# Reading the interface of a minibinder against a bacterial HIT protein

Target, a bacterial histidine triad (HIT) protein: MSDETCIFCDIAANKMPAFRIYEDDRTLAFADINPATPGHTLVIPKQHYVNIMELTPGDVAAVHQTVQRVARAIKATLKPEGIMIAQLNGAAAGQVIMHYHVHLIPRNPGDALSAMSWQMKPGDMAQIEKLAAQIASVL

Starting minibinder, 89 residues: DFFFYNLKEVYLIRSYLYNMVKYLLKKLKKGKFSKKEIKKMEEVLKKVEKLFKKIENGEPLTEEEEKELDKLYEEMKKVFERIRKAYNQ

Backbone model:
């Protein structure tokens, strides 16, 4: 438990158990055993990448194709009113396991996440313009 | 993974293998394992459960207990491997 082995790498290699939902040569979908809502599913690349900045374009595509496939299966079976798709990069954003993973969280009115929200406020237009230009300048 | 980071979430990650092996052992099909084998597997789980109960109650593990948990983790991996091979899954 305290060594440097990645739990999601071990799940992908079938060295750790998981309730597997879908698998192809590049990706794996499996159930989160501590679900935010019933049917909470994770999709991972089999290769180890920490965050979105590390993935190859090919594995970005492979992961999100699996995300779409699994989202359609969740809708067909559990019929939630919505599906929340979230991916977190860095501890400040809430990432705990440092292997890129996408959450699919079935949502219904009044579910366990209903009280969670973020505050949207009018922004400082001059700062918004400046930051947009700064971001664009390194692309 | 969780949107709000806290110590309970870290504990849930550490206990992942225990919870999975406990569930899988409970679901074993009749005749796949001897009673002796099942008893040995259950003894490993009991030792792990005792240590996790200390953590859940806010009691820190001693250095010796942390080493014991590491050894039990390796034993749990072997239990999982044995189950996986028996069911070819």
């Amino acid at each position: 438990m305290s060594d440097e082995t990645c739990i999601f790498c071990d799940i992908a290699a079938n060295k750790m158990p998981a309730f597997r939902i879908y698998e192809d040569d590049r990706t794996l979908a499996f159930a989160d055993i501590n679900p935010a809502t019933p049917g909470h599913t994770l999709v991972i690349p089999k290769q180890h990448y920490v965050n979105i900045m590390e993935l190859t374009p090919g594995d970005v595509a492979a992961v999100h194709q699996t995300v779409q496939r699994v989202a359609r299966a969740i809708k067909a079976t559990l019929k939630p009113e919505g599906i929340m798709i979230a991916q977190l990069n860095g501890a400040a954003a809430g990432q705990v396991i440092m292997h890129y993973h996408v959450h699919l969280i079935p949502r219904n009115p009044g579910d366990a996440l209903s009280a969670m929200s973020w505050q949207m406020k009018p922004g400082d237009m001059a700062q918004i313009e400046k930051l947009a230009a700064q971001i664009a300048s390194v692309l | 993974d969780f949107f709000f980071y806290n110590l309970k979430e870290v504990y849930l990650i550490r206990s992942y293998l225990y919870n999975m092996v406990k569930y899988l052992l409970k679901k074993l099909k009749k005749g796949k394992f001897s009673k002796k084998e099942i008893k040995k597997m259950e003894e490993v789980l009991k030792k792990v459960e005792k240590l996790f109960k200390k953590i859940e109650n806010g009691e820190p593990l001693t250095e010796e207990e942390e080493k014991e948990l590491d050894k039990l983790y390796e034993e749990m991996k072997k239990v999982f491997e044995r189950i996986r091979k028996a069911y070819n899954q």

The site includes the target's helical residues I7, F8, D10 and I11, a loop running from N14 to F19, and further loop residues I33, N34, V96 and I97. The binder faces it mainly with helices 1 and 3.

All structures and binding effects here come from computer prediction, not laboratory measurement. Every mutation is made in the binder, on the running best, and judged against it.

## Trial 1: M to L at position 20

Would this mutation make binding worse or better?

Prediction: Worse. In helix 1, binder M20 rests against target P17, A18, F19 and I33, whereas the leucine variant cannot be placed reliably. Both residues are hydrophobic, so methionine's longer, flexible chain probably fits this patch better.

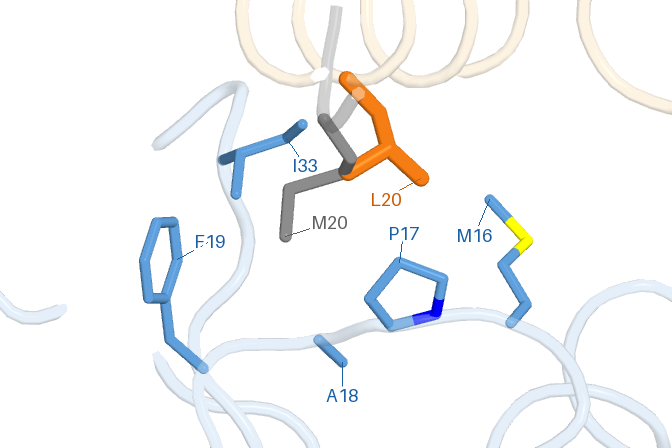
M to L at position 20, with the old side chain gray, the new one orange, and target M16, P17, A18, F19 and I33 blue. Only one of the repeated predictions is pictured each time, with dashes for its possible hydrogen bonds; the text follows the consensus of the predictions, so the two can differ.

## Trial 2: D to N at position 1, E to R at position 9

Does this pair give a better or a worse binder?

Prediction: Neither; it stays comparable. The binder shifts, and its first residue loses hydrogen bonds to target V96, H101 and H103. Position 9 meets target V96 with either charge. Those terminal bonds appear dispensable, and the starting design stays.

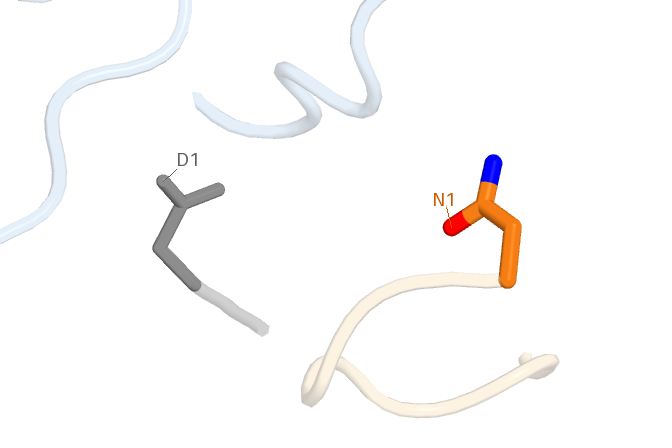
D to N at position 1, with the old binder overlaid on the new pose and no target residue within drawing range.

## Trial 3: F to W at position 80

Would dropping this mutation mean missing a better binder?

Prediction: Yes, it binds better. In helix 3, binder F80 lies against target K15, M16 and P17. Tryptophan keeps these contacts and adds hydrogen bonds to target N14, including its backbone. A broader ring with an NH donor plausibly suits this partly polar loop.

As the pose adjusts, binder S15 and Y73 also gain hydrogen bonds to target N34 and D10, respectively. W80 joins the running best.

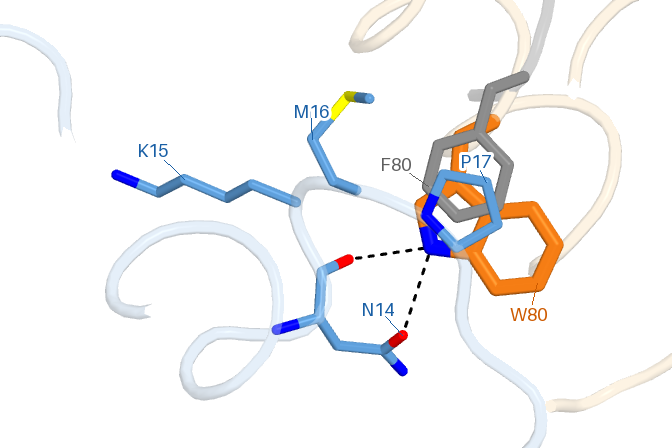
F to W at position 80, beside target N14, K15, M16 and P17.

## Trial 4: F to L at position 3, W to A at position 80

Is this pair an upgrade?

Prediction: No, a large downgrade. No dependable pose emerges. Binder F3 only grazes the target, while alanine removes the ring and donor that W80 presents to the target's N14–P17 loop. Position 80 is the likelier cause, though it is not isolated.

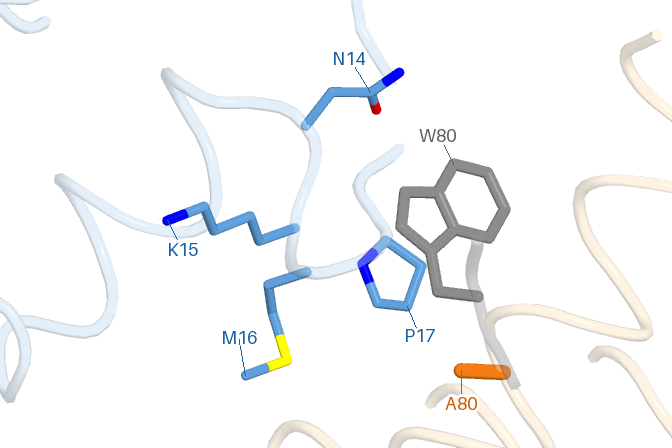
W to A at position 80, beside target N14, K15, M16 and P17.

## Trial 5: E to R at position 9, K to N at position 77

Would these mutations weaken binding or strengthen it?

Prediction: Weaken it greatly. The binder's placement becomes uncertain. Its K77, in helix 3, forms a salt bridge with target D10 and lies along K15 and M16; asparagine is shorter and uncharged. Since R9 is tolerated in trial 2, suspicion falls on position 77, although the background differs.

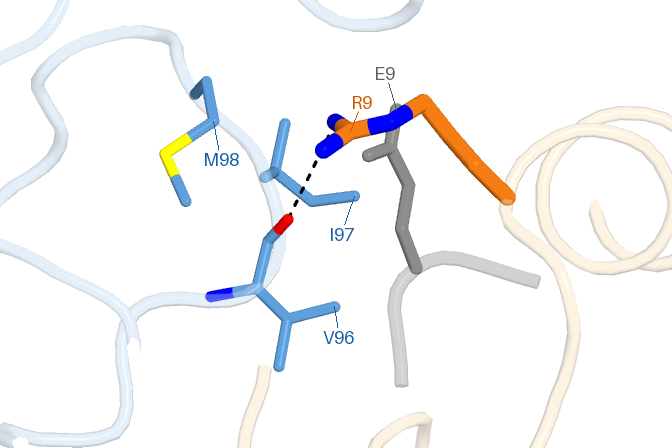
E to R at position 9, near target V96, I97 and M98.

## Trial 6: L to M at position 7, W to Q at position 80

Does the binder come out better or worse?

Prediction: Much worse. The variant has no trustworthy pose. Binder L7 only brushes target V96, so the loss of W80 again looks more important. Glutamine can donate hydrogen bonds but offers no broad ring to cover target M16 and P17.

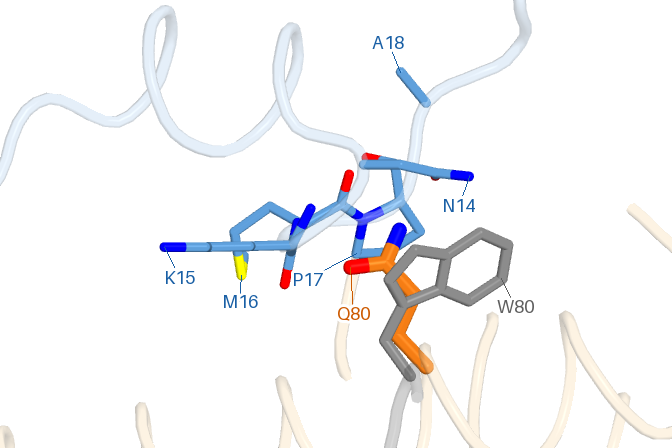
W to Q at position 80, overlaid on the earlier pose beside target N14 through A18.

## Trial 7: F to Y at position 3, Y to F at position 23

Would skipping this pair mean missing a better binder?

Prediction: Yes, binding improves. Binder Y3, in the opening loop, makes no lasting target contact, and position 23 in helix 1 meets target F19 with or without its hydroxyl. These contacts do not explain the gain.

The pose also moves: binder K8 hydrogen-bonds to the backbone of target T5, while binder Y11 and L12 reach target I97 and M1, respectively. Both mutations enter the running best, with neither credited alone.

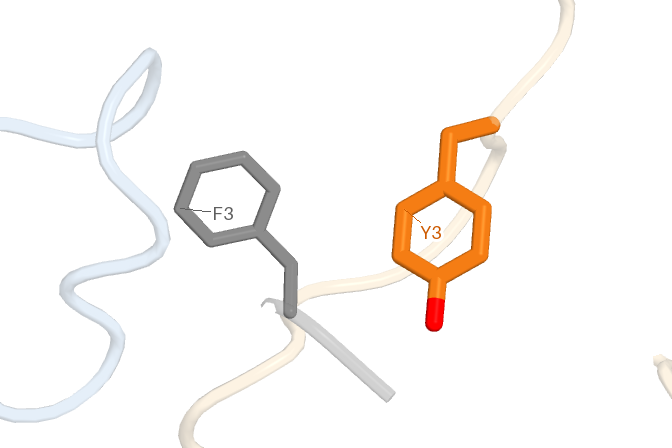
F to Y at position 3, with the old binder overlaid on the new pose and no target residue near enough to draw.

## Trial 8: Y to F at position 11, K to R at position 77

Do these mutations amount to an upgrade?

Prediction: No, a steep downgrade. Binder F11 loses tyrosine's contact with target I97. Binder R77 keeps the salt bridge to target D10 but brings positive charge close to target K15. Repulsion may contribute, though either mutation could be responsible.

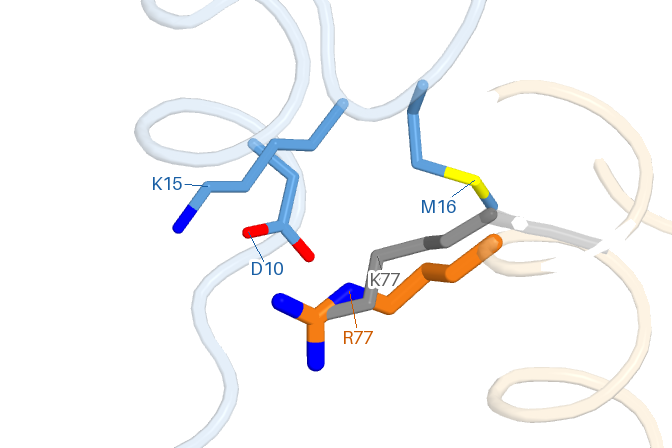
K to R at position 77, beside target D10, K15 and M16.

## Trial 9: S to Q at position 15

Would this mutation hurt binding or help it?

Prediction: Hurt it badly. Binder S15, in helix 1, sits against target I33 and hydrogen-bonds to N34. Glutamine keeps neither contact, and the binder shifts. The longer side chain may not fit where serine does.

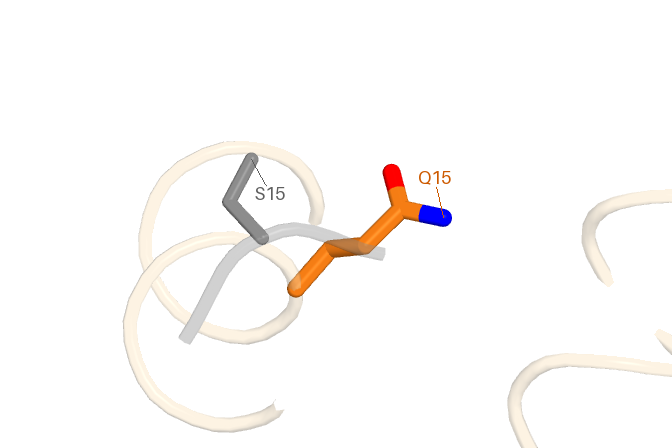
S to Q at position 15, with the old binder overlaid on the new pose and no target residue within drawing range.

## Trial 10: L to A at position 24, Q to L at position 89

Is the result a better or a worse binder?

Prediction: A far worse binder. Shortening binder L24 removes its contact with target P17, and the terminal residue loses a marginal touch on target N14. Lost hydrophobic cover over the proline is the more plausible cause, but the pair leaves this open.

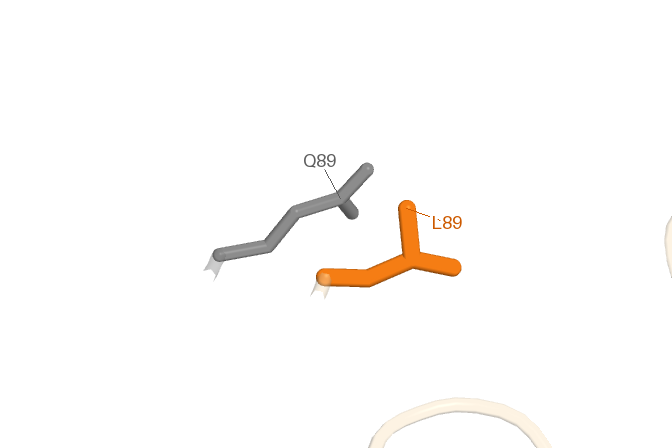
Q to L at position 89, with no target residue near enough to draw.

## Trial 11: L to M at position 24, K to Y at position 77

Would leaving out this pair forfeit a better binder?

Prediction: No, binding declines sharply. The complex has no reliable arrangement. Methionine keeps position 24 hydrophobic, but tyrosine cannot reproduce binder K77's salt bridge to target D10. Either change may disturb the fit.

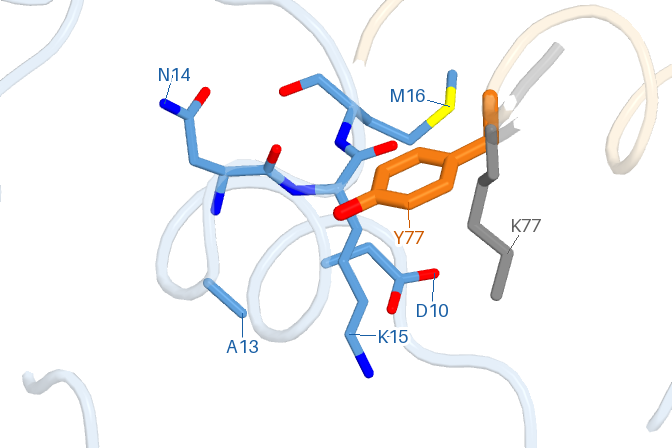
K to Y at position 77, overlaid on the earlier pose near target D10, A13, N14, K15 and M16.

## Trial 12: L to K at position 12

Is this mutation an upgrade?

Prediction: No, a downgrade. Binder L12, in helix 1, touches target M1 and I7. In a shifted pose, lysine instead meets target I97 and forms a salt bridge with D32. The new charge pair apparently fails to repay the lost contacts in these largely hydrophobic surroundings.

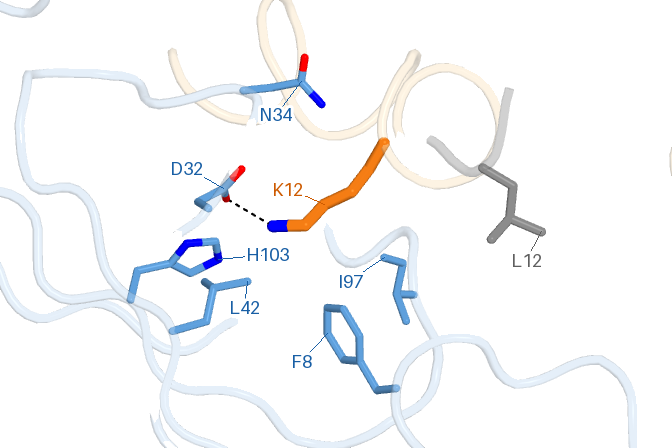
L to K at position 12, with the old binder overlaid on the new pose near target F8, D32, N34 and I97.

## Trial 13: Y to Q at position 11, Y to K at position 16

Would binding be worse or better with this pair?

Prediction: Far worse. Binder Q11 loses touch with target I97. Binder Y16, in helix 1, covers target I7, I11, M16 and I33; lysine trades these for I97 and a salt bridge to D32. Uncovering that hydrophobic cluster is probably costly, though two rings disappear together.

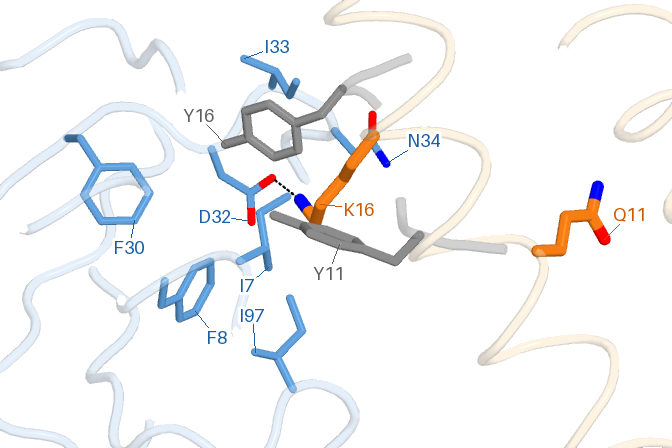
Y to K at position 16 and Y to Q at position 11, near target I7, F8, D32, I33 and I97.

## Trial 14: D to H at position 70, M to Y at position 76

Do these mutations make a better or a worse binder?

Prediction: A worse binder. In helix 3, position 70 exchanges hydrogen bonds to the backbone of target M1 and S2 for one to T5. Position 76 meets target M16 and P17 as either residue. The pose moves, and the contacts single out neither mutation.

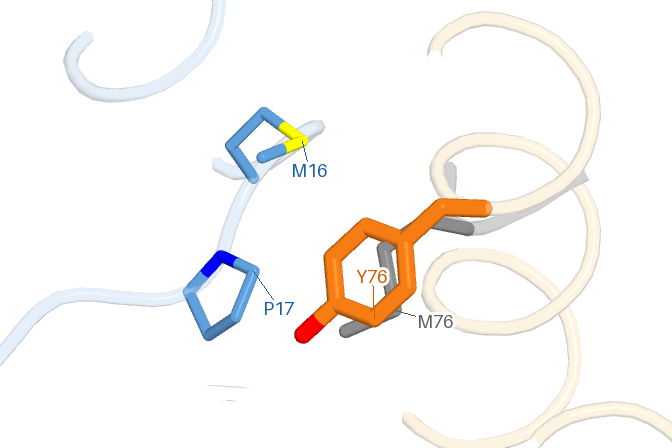
M to Y at position 76, beside target M16 and P17.

## Trial 15: Y to L at position 16, Y to F at position 73

Would discarding this pair mean losing a better binder?

Prediction: No, binding falls steeply. No convincing pose remains. Leucine offers less surface than binder Y16 to the cluster around target I7 and I11, and phenylalanine lacks the hydroxyl with which binder Y73 can bond to target D10. Both losses may count.

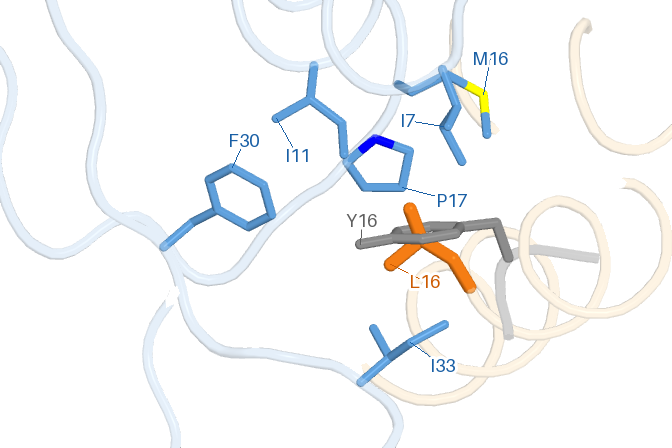
Y to L at position 16, near target I7, I11, M16, P17 and I33.

## Trial 16: Y to N at position 73, W to R at position 80

Is this combination an upgrade?

Prediction: No, a severe downgrade. The binder cannot be positioned with any certainty. Asparagine gives up binder Y73's ring against target I7 and M16, while arginine replaces W80's ring with a positive charge near target K15. Their separate costs are unknown.

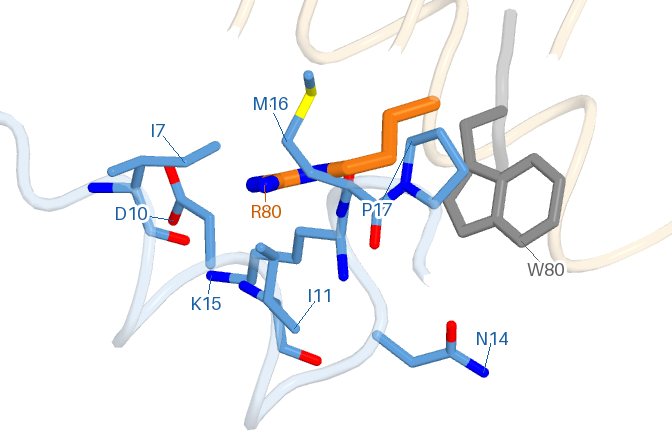
W to R at position 80, overlaid on the earlier pose near target D10, N14, K15, M16 and P17.

## Trial 17: K to L at position 8, L to I at position 69

Would these mutations lower binding or raise it?

Prediction: Lower it greatly. Binder position 8 loses hydrogen bonds to the backbone of target S2 and T5 and meets H103 and I105 instead. Position 69 loses target M1. The new hydrophobic contacts seem to reflect a less favorable placement of the binder.

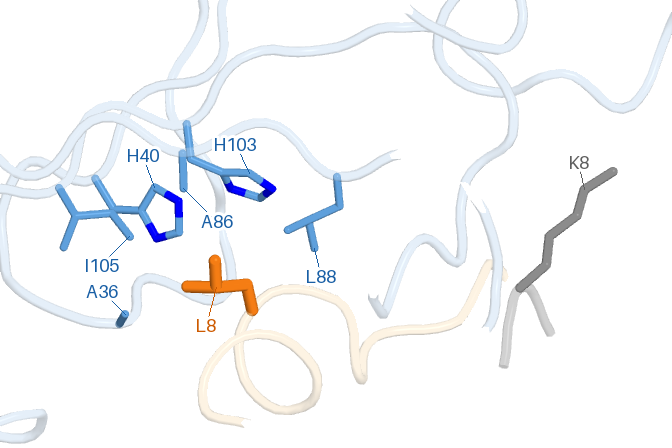
K to L at position 8, with the old binder overlaid on the new pose near target L88, H103 and I105.

## Trial 18: L to F at position 12, R to V at position 14

Does this pair yield a better or a worse binder?

Prediction: A better binder. Binder F12 keeps target I7, leaves M1 and gains F8 and I97. Position 14 goes from grazing target N34 to no lasting contact. A larger hydrophobic side chain filling the patch would fit both this result and trial 12, although V14 may contribute.

In the adjusted pose, binder I13 reaches target I7, and binder Y16 regains a hydrogen bond to the backbone of target P17. Both mutations join the running best.

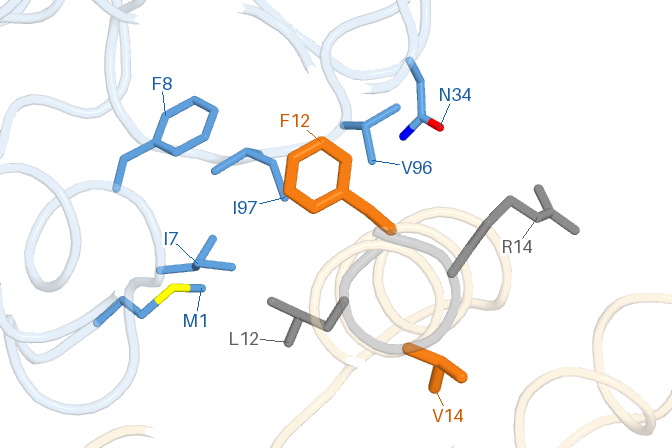
L to F at position 12 and R to V at position 14, near target I7, F8, N34 and I97.

## Trial 19: Y to K at position 16, E to D at position 74

Would passing over this pair mean missing a better binder?

Prediction: No, binding declines. Binder K16 keeps target I33 and forms a salt bridge with D32, but loses I7, I11 and the backbone bond to P17. Binder F12 also slips off target I7 and F8. Position 74 has no stable target contact either way, which points toward the loss of Y16.

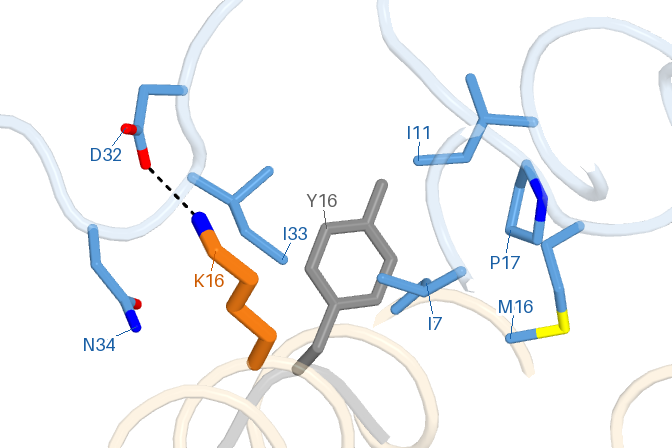
Y to K at position 16, near target I7, I11, P17, D32 and I33.

## The resulting design

The overall best comes from trial 18. It carries F to Y at position 3, L to F at position 12, R to V at position 14, Y to F at position 23 and F to W at position 80. It is predicted to bind far better than the starting design, with a confidently modelled interface.

Final sequence: DFYFYNLKEVYFIVSYLYNMVKFLLKKLKKGKFSKKEIKKMEEVLKKVEKLFKKIENGEPLTEEEEKELDKLYEEMKKVWERIRKAYNQ

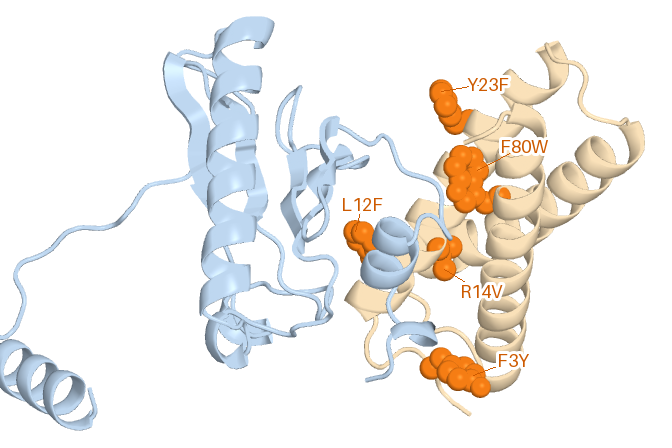
The final complex, with the target pale blue, the binder pale orange and side chains that differ from the start as orange spheres.

## What this target wants

On binder helix 1, the predictions favor a hydrophobic face. Aromatic F12 and Y16 cover target I7, F8, I11, I33 and I97 between them. Flexible M20, aromatic F23 and aliphatic L24 cover target P17 and F19. Serine is preferred over glutamine at position 15.

On helix 3, they favor side chains that combine packing with a polar bond. Binder Y73 hydrogen-bonds to target D10, K77 forms a salt bridge with it, and W80 lies across the target's K15–P17 stretch while bonding to N14. Binder M76 adds packing on that loop, and R84 adds a bond to the backbone of target N14. Only positions 12, 15, 20 and 80 are tested singly, so the other preferences are less certain.

The predictions argue against shrinking the interface rings, replacing binder K77 even with arginine, and trading hydrophobic cover at positions 12 or 16 for a salt bridge to target D32.